Substitutions in a nanobody directed at a DUF503 protein

The target is a DUF503 domain-containing protein from a Bacillota bacterium.

Target sequence: MIGSAVISVRIIGAQSLKEKRGILLSIMRRTRNKFNAAVAEVGSQDLWQRSDIGVAVVSSTVKHAEQQLQQVIKFIEADPLLEVMTLEIDVF

Starting nanobody, numbered sequentially along the chain: QVQLVESGGGLVQPGRSLRLSCAASGYRIKHLTMAWYRQAPGKQRELVASIDSGGDANYADSVKGRFTISRDNGKNTVYLQMNSLKPEDTAVYYCNVPGSKYWGQGTQVTVSS

This is the structural model for those sequences.
Amino acid sequence: MIGSAVISVRIIGAQSLKEKRGILLSIMRRTRNKFNAAVAEVGSQDLWQRSDIGVAVVSSTVKHAEQQLQQVIKFIEADPLLEVMTLEIDVF
Amino acid sequence: QVQLVESGGGLVQPGRSLRLSCAASGYRIKHLTMAWYRQAPGKQRELVASIDSGGDANYADSVKGRFTISRDNGKNTVYLQMNSLKPEDTAVYYCNVPGSKYWGQGTQVTVSS
Repeated sequence: MIGSAVISVRIIGAQSLKEKRGILLSIMRRTRNKFNAAVAEVGSQDLWQRSDIGVAVVSSTVKHAEQQLQQVIKFIEADPLLEVMTLEIDVF
Repeated sequence: QVQLVESGGGLVQPGRSLRLSCAASGYRIKHLTMAWYRQAPGKQRELVASIDSGGDANYADSVKGRFTISRDNGKNTVYLQMNSLKPEDTAVYYCNVPGSKYWGQGTQVTVSS
């Protein structure tokens, strides 16, 4: 099973693409280090205060993939510089 | 953005029933575990019921046999059917994706004679 999520966020207070990228790279690196997950920016690359963060996990069951993704989303939501706008999950 | 809107609370007599609704937006709940919590004045928020994406539910001991959690993924909505209500069930009820920092305003349930 491959679980995927696209998490659209607002990056609070970013005033340049450089500042946004610093914040975004930090959360993506911390997410990869904490979870067995692939993480990348998949959209809104040219916007200062928006990003679409893609996450993928591999699991033997749908339920475990969903649980892993829900934990990843919790971790990303805990970052005070991010506000989640939308969340879409798919499991294949 | 993420919003959770609880409704269906009210003032009822002991032994009566209420059905709470939680309309979610921003999150598609289909693949998420959803939960109901309650908070009485001066107490910590406590888990009442949870339901996973497959429909498997868990309940706090104090509500087992009286409350039923359900979900309608097409309407992006979670429900709590509360039967045989007691004064001890008086609280503000909230739905939440467990672990999420996003909360609604809640819906007040008051059970008194």

Every structure and effect described here comes from computational prediction rather than measurement.

1. The first design changes the nanobody's glycine 26 to serine, in CDR1. In the starting design, the glycine makes a backbone-to-backbone hydrogen bond with Leu87, in a strand of the target. The substitution is predicted to boost binding, and this design becomes the running best. Ser26 keeps that bond, adds one to the backbone of target Met85 and rests against Thr86. Its neighbor Tyr27 gains contact with target Ile73, Val84 and Thr86, although binder Lys101 loses a hydrogen bond to the backbone of target Leu82. A small polar side chain, on a backbone less flexible than glycine's, probably helps seat the loop along the strand.

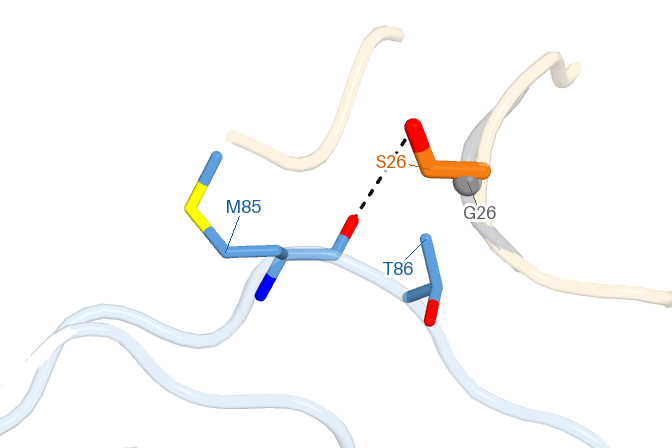
Glycine 26 to serine beside target Met85 and Thr86, with the old residue in gray, the new in orange and the target's residues in blue. Here and below, any dashes link polar atoms that lie close in one sampled model; the discussion ignores those that don't recur across predictions.

2. With Ser26 carried forward, the next substitution is serine 53 to threonine, in CDR2, where the serine hydrogen-bonds to Glu66 on a target helix. The design is predicted to bind far worse than the running best. Thr53 retains the bond and also presses against Glu66, but binder Ser26 loses its hold on target Met85, Thr86 and Leu87. The added methyl group may crowd this spot and shift the nanobody.

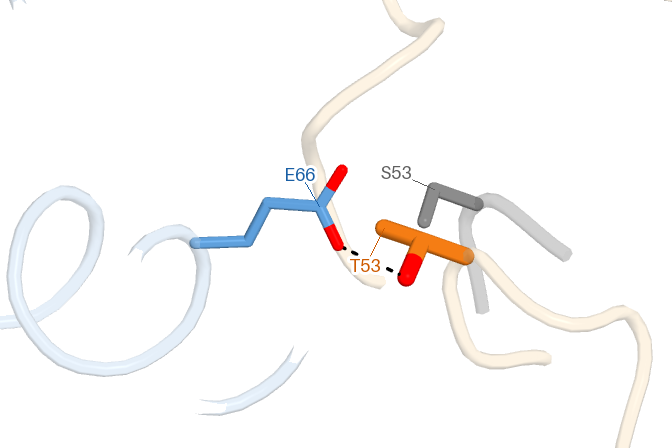
Serine 53 to threonine, with target Glu66.

3. In CDR3, the running best is changed from proline 98 to glutamate. The proline's backbone accepts a hydrogen bond from target Gln70. This substitution is expected to hurt. The bond survives, as a backbone interaction can, while binder Ser26 loses its contacts with the target strand. Proline's ring restricts the main chain, so its value may lie in shaping the loop.

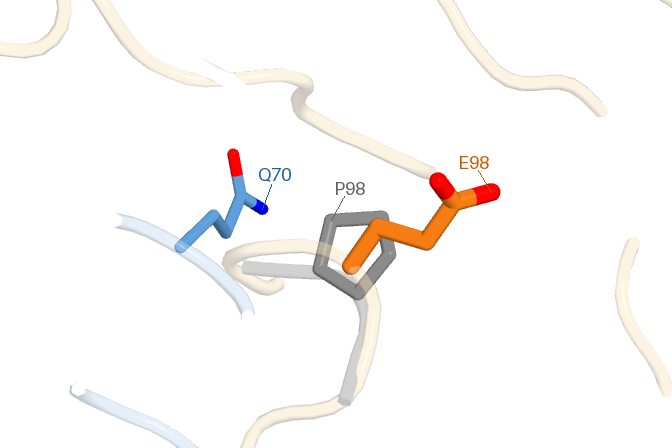
Proline 98 to glutamate, with target Gln70.

4. Changing lysine 101 to tyrosine replaces a CDR3 residue that lies against target Glu77 and forms hydrogen bonds with it involving the backbone of each. In silico, the design underperforms by a wide margin. Tyr101 touches target Glu77 and Ala78 without those bonds, and binder Ser26 disengages from the strand. Contact from an aromatic ring apparently cannot replace the polar interactions of a flexible, positive residue beside a glutamate.

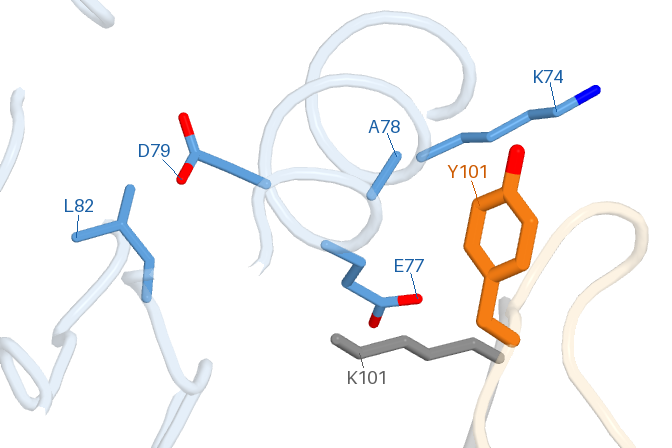
Lysine 101 to tyrosine among target Lys74, Glu77, Ala78, Asp79 and Leu82.

5. The adjacent position goes from serine 100 to histidine. The serine also hydrogen-bonds to target Glu77. Predicted binding diminishes sharply. His100 still bonds to Glu77 and lies against it, and binder Tyr102 gains contact with target Glu83, yet the strand contacts of binder Ser26 disappear. Making room for the ring may cost more across the interface than it gains locally.

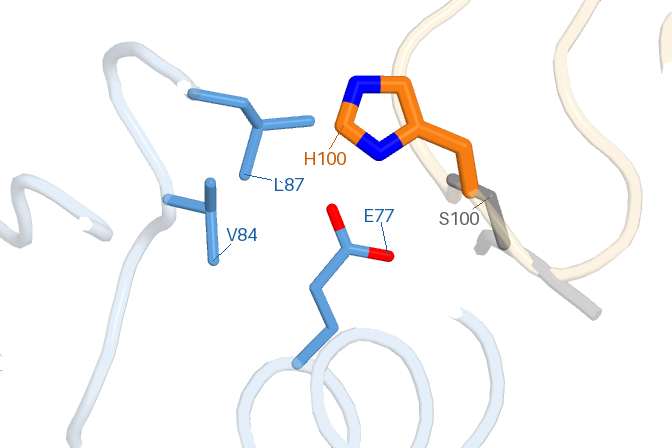
Serine 100 to histidine, with target Glu77, Val84 and Leu87.

6. Back in CDR1, the substitution is leucine 32 to phenylalanine. The leucine sits between Gln70 of the target helix and Leu87 and Ile89 of the target strand. The design is predicted to bind much worse. No reliable arrangement of the complex emerges, so its new contacts cannot be described. A rigid aromatic ring is plausibly too large for the space that leucine fills.

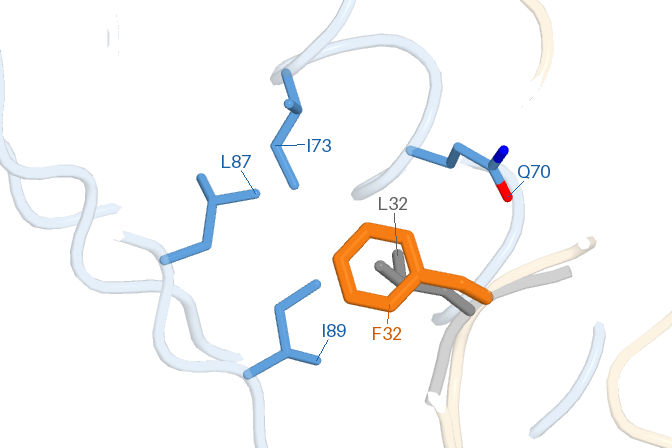
Leucine 32 to phenylalanine, with target Gln70, Ile73, Leu87 and Ile89.

7. Changing tyrosine 27 to phenylalanine removes a hydroxyl group from CDR1. The tyrosine hydrogen-bonds to target Glu77 and lies against Ile73, Val84, Thr86 and Leu87. The design underperforms the running best in silico. Of those partners, Phe27 keeps only Leu87. Binder Arg28 loses its interactions with target Leu87 and Glu88, and Ser26 its bond to target Met85, although framework Val2 gains a backbone bond to Met85. The hydroxyl probably tethers the ring over the nonpolar patch.

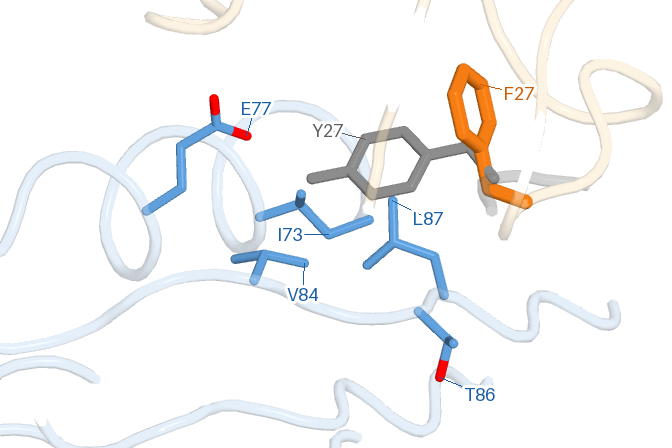
Tyrosine 27 to phenylalanine, with target Ile73, Glu77, Val84, Thr86 and Leu87.

8. Another design takes leucine 32 to methionine, placing an unbranched side chain where the leucine meets target Gln70, Leu87 and Ile89. This is expected to hurt considerably. The prediction settles on no dependable binding mode. Since methionine and phenylalanine are both nonpolar, hydrophobicity alone seems insufficient here, and leucine's compact, branched shape may be what fits.

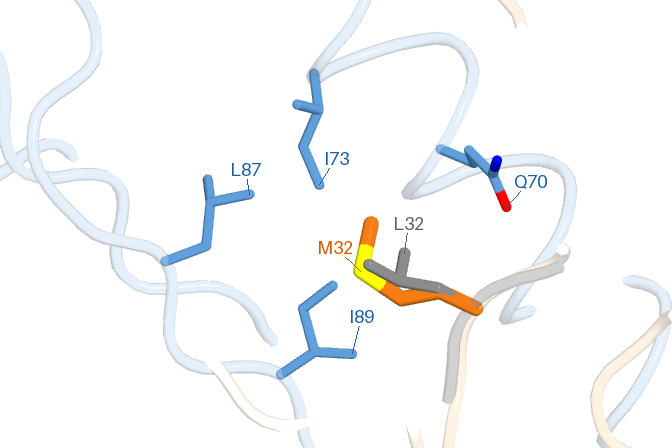
Leucine 32 to methionine, with target Gln70, Ile73, Leu87 and Ile89.

9. The substitution of tyrosine 27 to glutamate exchanges the ring that covers target Ile73, Val84, Thr86 and Leu87, and bonds to Glu77, for an acidic side chain. It is predicted to diminish binding greatly, and the nanobody's placement becomes uncertain. Glutamate would offer little to the nonpolar patch and bring a like charge near Glu77, which may explain why it fares worse than phenylalanine.

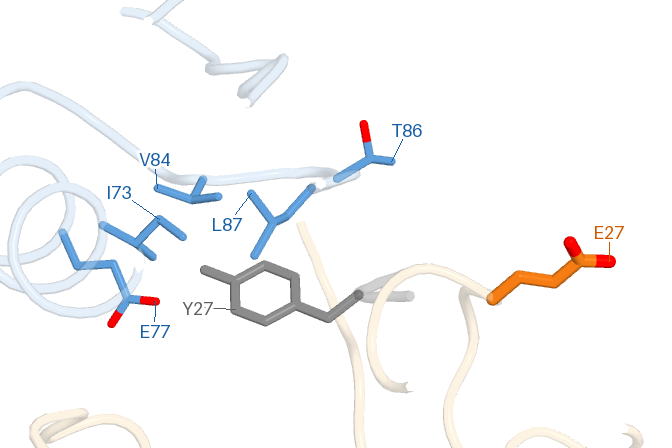
Tyrosine 27 to glutamate, laid onto the earlier design's pose beside target Ile73, Glu77, Val84, Thr86 and Leu87.

10. At the end of CDR3, the change is tyrosine 102 to asparagine. The tyrosine leans on target Glu77 and Val84 and hydrogen-bonds to the Val84 backbone. Predicted binding is far worse. Asn102 keeps that bond and adds one to Glu77, but the ring's packing is gone. Binder Ser26 also loses its hydrogen bonds to the strand, and Tyr27 its contact with target Ile73. A broad packing surface appears to matter more here than extra polar bonding.

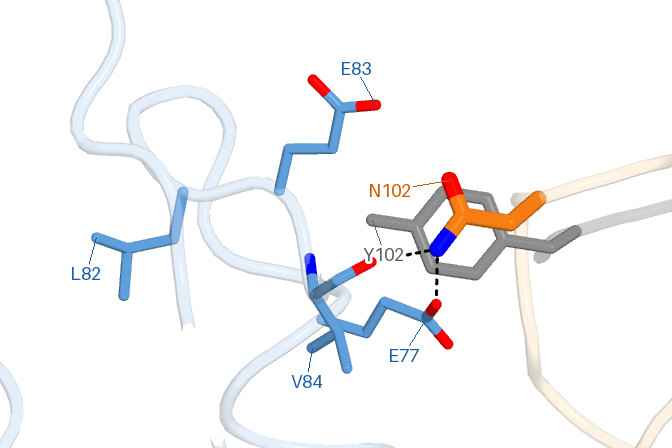
Tyrosine 102 to asparagine, with target Glu77, Leu82, Glu83 and Val84.

11. Changing glycine 99 to aspartate adds a side chain where CDR3 only grazes target Lys74 and Glu77. The design underperforms badly in silico and yields no trustworthy model of the complex. The loop may need a backbone conformation, or a close approach to the helix, that glycine permits. Repulsion from Glu77 could add to the penalty.

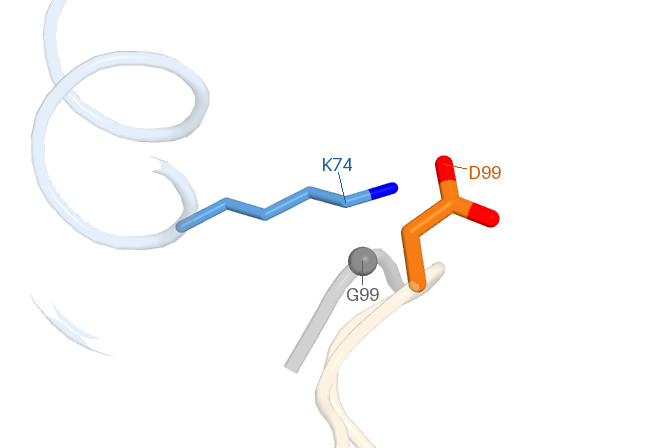
Glycine 99 to aspartate, with target Lys74.

12. The next design changes serine 26 to leucine. The serine bonds to the backbone of target Met85 and Leu87 and touches Thr86. A large loss of binding is predicted. Leu26 scarcely reaches these residues, and binder Tyr27 loses its bond to target Glu77 and its packing against Ile73 and Val84. With serine ahead of glycine and leucine far behind serine, the position seems to suit a small polar side chain.

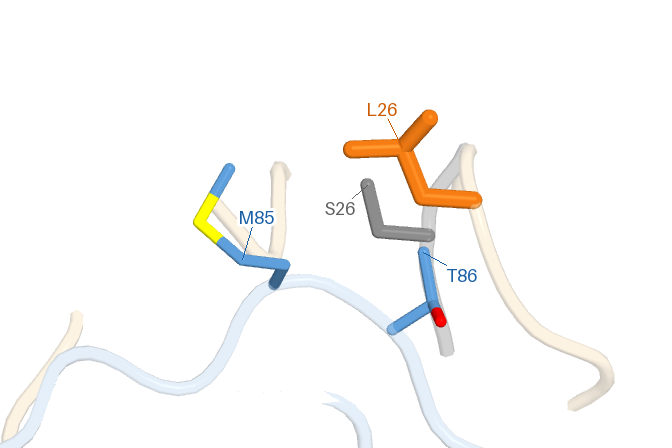
Serine 26 to leucine, with target Met85 and Thr86.

13. Further along CDR1, the substitution is histidine 31 to lysine. The histidine hydrogen-bonds to target Glu66 and nestles against it, Ile89 and Val91. The design is predicted to bind far worse, with its position on the target left unresolved. Although lysine could complement the glutamate's charge, it probably cannot reproduce a flat ring that serves polar and nonpolar neighbors at once.

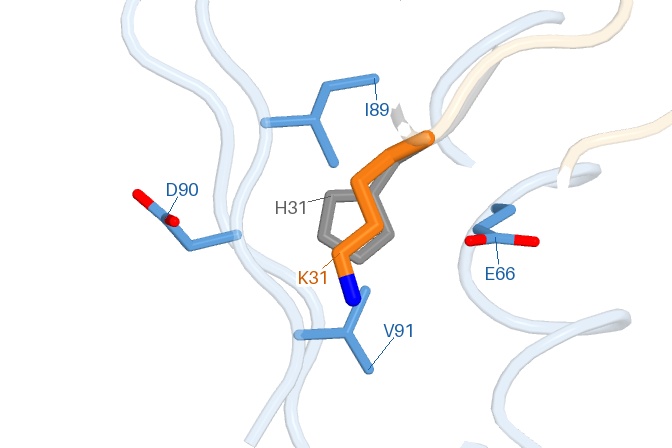
Histidine 31 to lysine, laid onto the earlier design's pose beside target Glu66, Ile89, Asp90 and Val91.

14. Changing glycine 99 to asparagine introduces a neutral amide where the glycine makes only faint contact with target Lys74 and Glu77. The substitution is expected to hurt severely. Asn99 rests on Lys74, but binder Ser26 loses its interactions with the target strand. Since aspartate and asparagine both fare poorly, charge is unlikely to be the whole explanation, and glycine's size or backbone freedom is the likelier requirement.

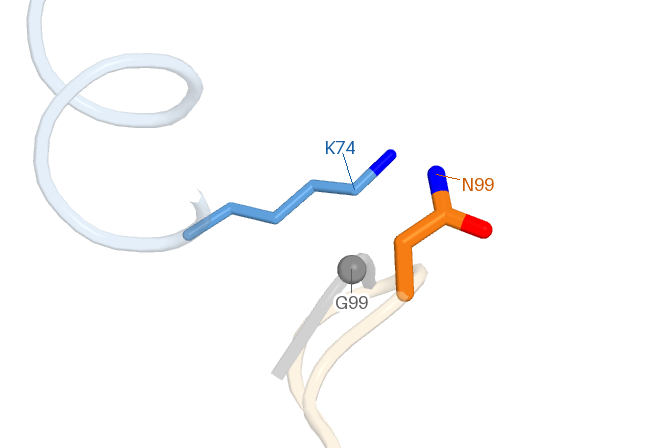
Glycine 99 to asparagine, with target Lys74.

15. The substitution of serine 100 to threonine adds a methyl group to a CDR3 residue that hydrogen-bonds to target Glu77. Computed binding falls steeply. Thr100 touches Glu77 but no longer bonds to it, while binder Ser26 loses target Met85 and Thr86, and Tyr27 loses target Ile73. Together with the histidine result, this suggests little tolerance for anything larger than serine.

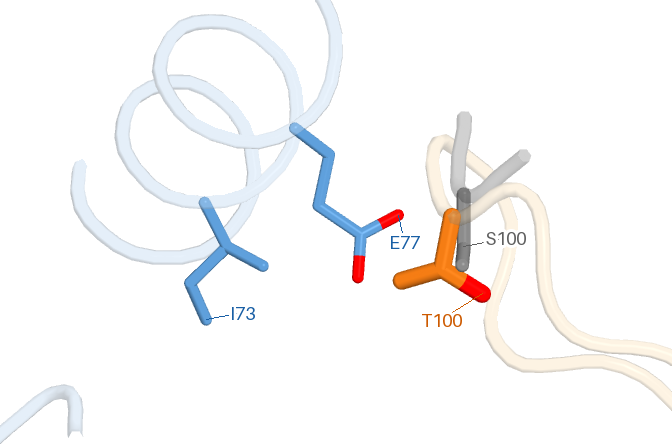
Serine 100 to threonine, with target Ile73 and Glu77.

16. Changing proline 98 to glutamine puts an uncharged polar residue at the CDR3 position whose backbone bonds to target Gln70. The design is predicted to bind worse. As with glutamate, the local bond remains and the strand contacts of binder Ser26 vanish. The similar behavior of charged and neutral replacements points to the loss of proline's rigidity as a likely cause.

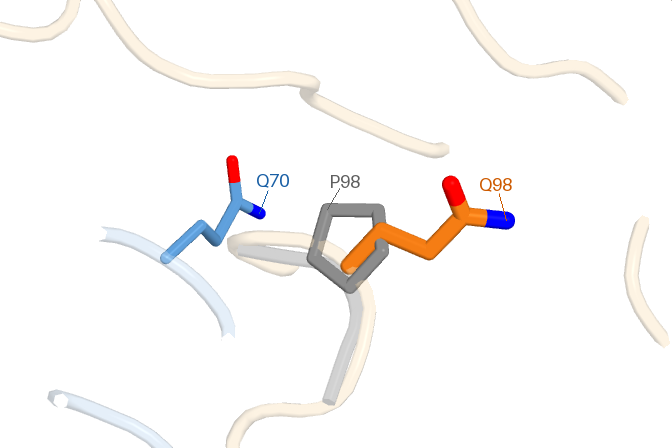
Proline 98 to glutamine, with target Gln70.

17. In CDR2, changing serine 53 to glycine removes the side chain from a residue that hydrogen-bonds to target Glu66. The design outperforms the running best in silico and replaces it. Gly53 only brushes Glu66, while binder His31 gains contact with target Asp90. Glycine gives up the bond and helps, whereas threonine keeps it and hurts, so size may matter more than the bond. Less bulk could let His31 settle against the strand.

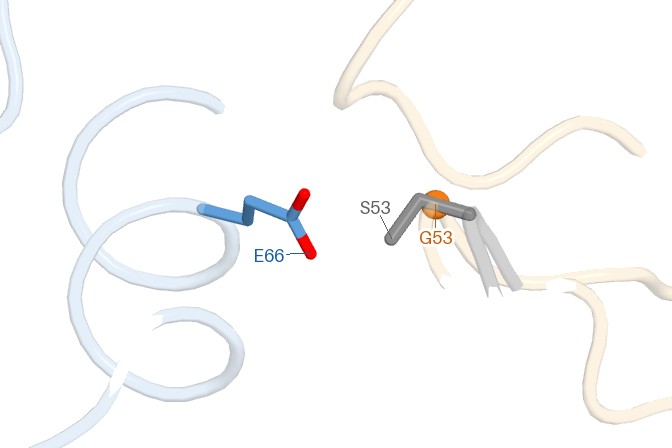
Serine 53 to glycine, with target Glu66.

The best design overall combines glycine 26 to serine with serine 53 to glycine. It is predicted to bind far better than the starting nanobody, and its interface is modelled with confidence.

Final sequence: QVQLVESGGGLVQPGRSLRLSCAASSYRIKHLTMAWYRQAPGKQRELVASIDGGGDANYADSVKGRFTISRDNGKNTVYLQMNSLKPEDTAVYYCNVPGSKYWGQGTQVTVSS

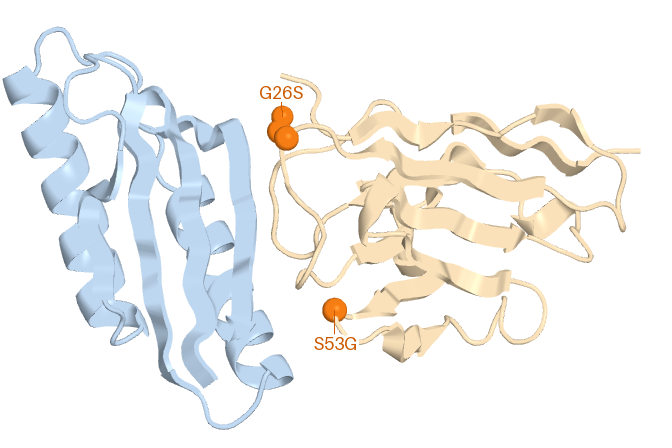
The whole final complex, with the target in pale blue, the nanobody in pale orange and the side chains that differ from the start as orange spheres.

The predictions favor a binder that lays CDR1 along the target strand, with the backbones of Ser26 and Arg28 bonded to target Leu87. Position 26 does best with a small polar side chain, and its contacts often disappear in poorer designs, even when the substitution lies in another loop. Between helix and strand, the preferred side chains are a tyrosine at 27 to cover target Val84 and Leu87 while bonding to Glu77, a histidine at 31 to span target Glu66 and the strand around Ile89, and a leucine at 32 to fit among target Gln70, Leu87 and Ile89.

In CDR3, the favored arrangement surrounds target Glu77 with a small hydroxyl at 100, a lysine at 101 and an aromatic ring at 102, with Pro98 and Gly99 probably shaping the loop. In CDR2, minimal bulk is preferred at 53. The final model also has salt bridges from binder Asp52 and Asp56 to target Lys63 and from binder Arg28 to target Glu88, though no substitution tests their worth.

The predictions argue against added bulk at 53, 99 and 100, a large nonpolar residue at 26, a reshaped side chain at 32, an aromatic at 101, and removal of the rings at 27, 31, 98 and 102. On this target, they favor keeping CDR1 seated on the strand over gaining a local contact elsewhere.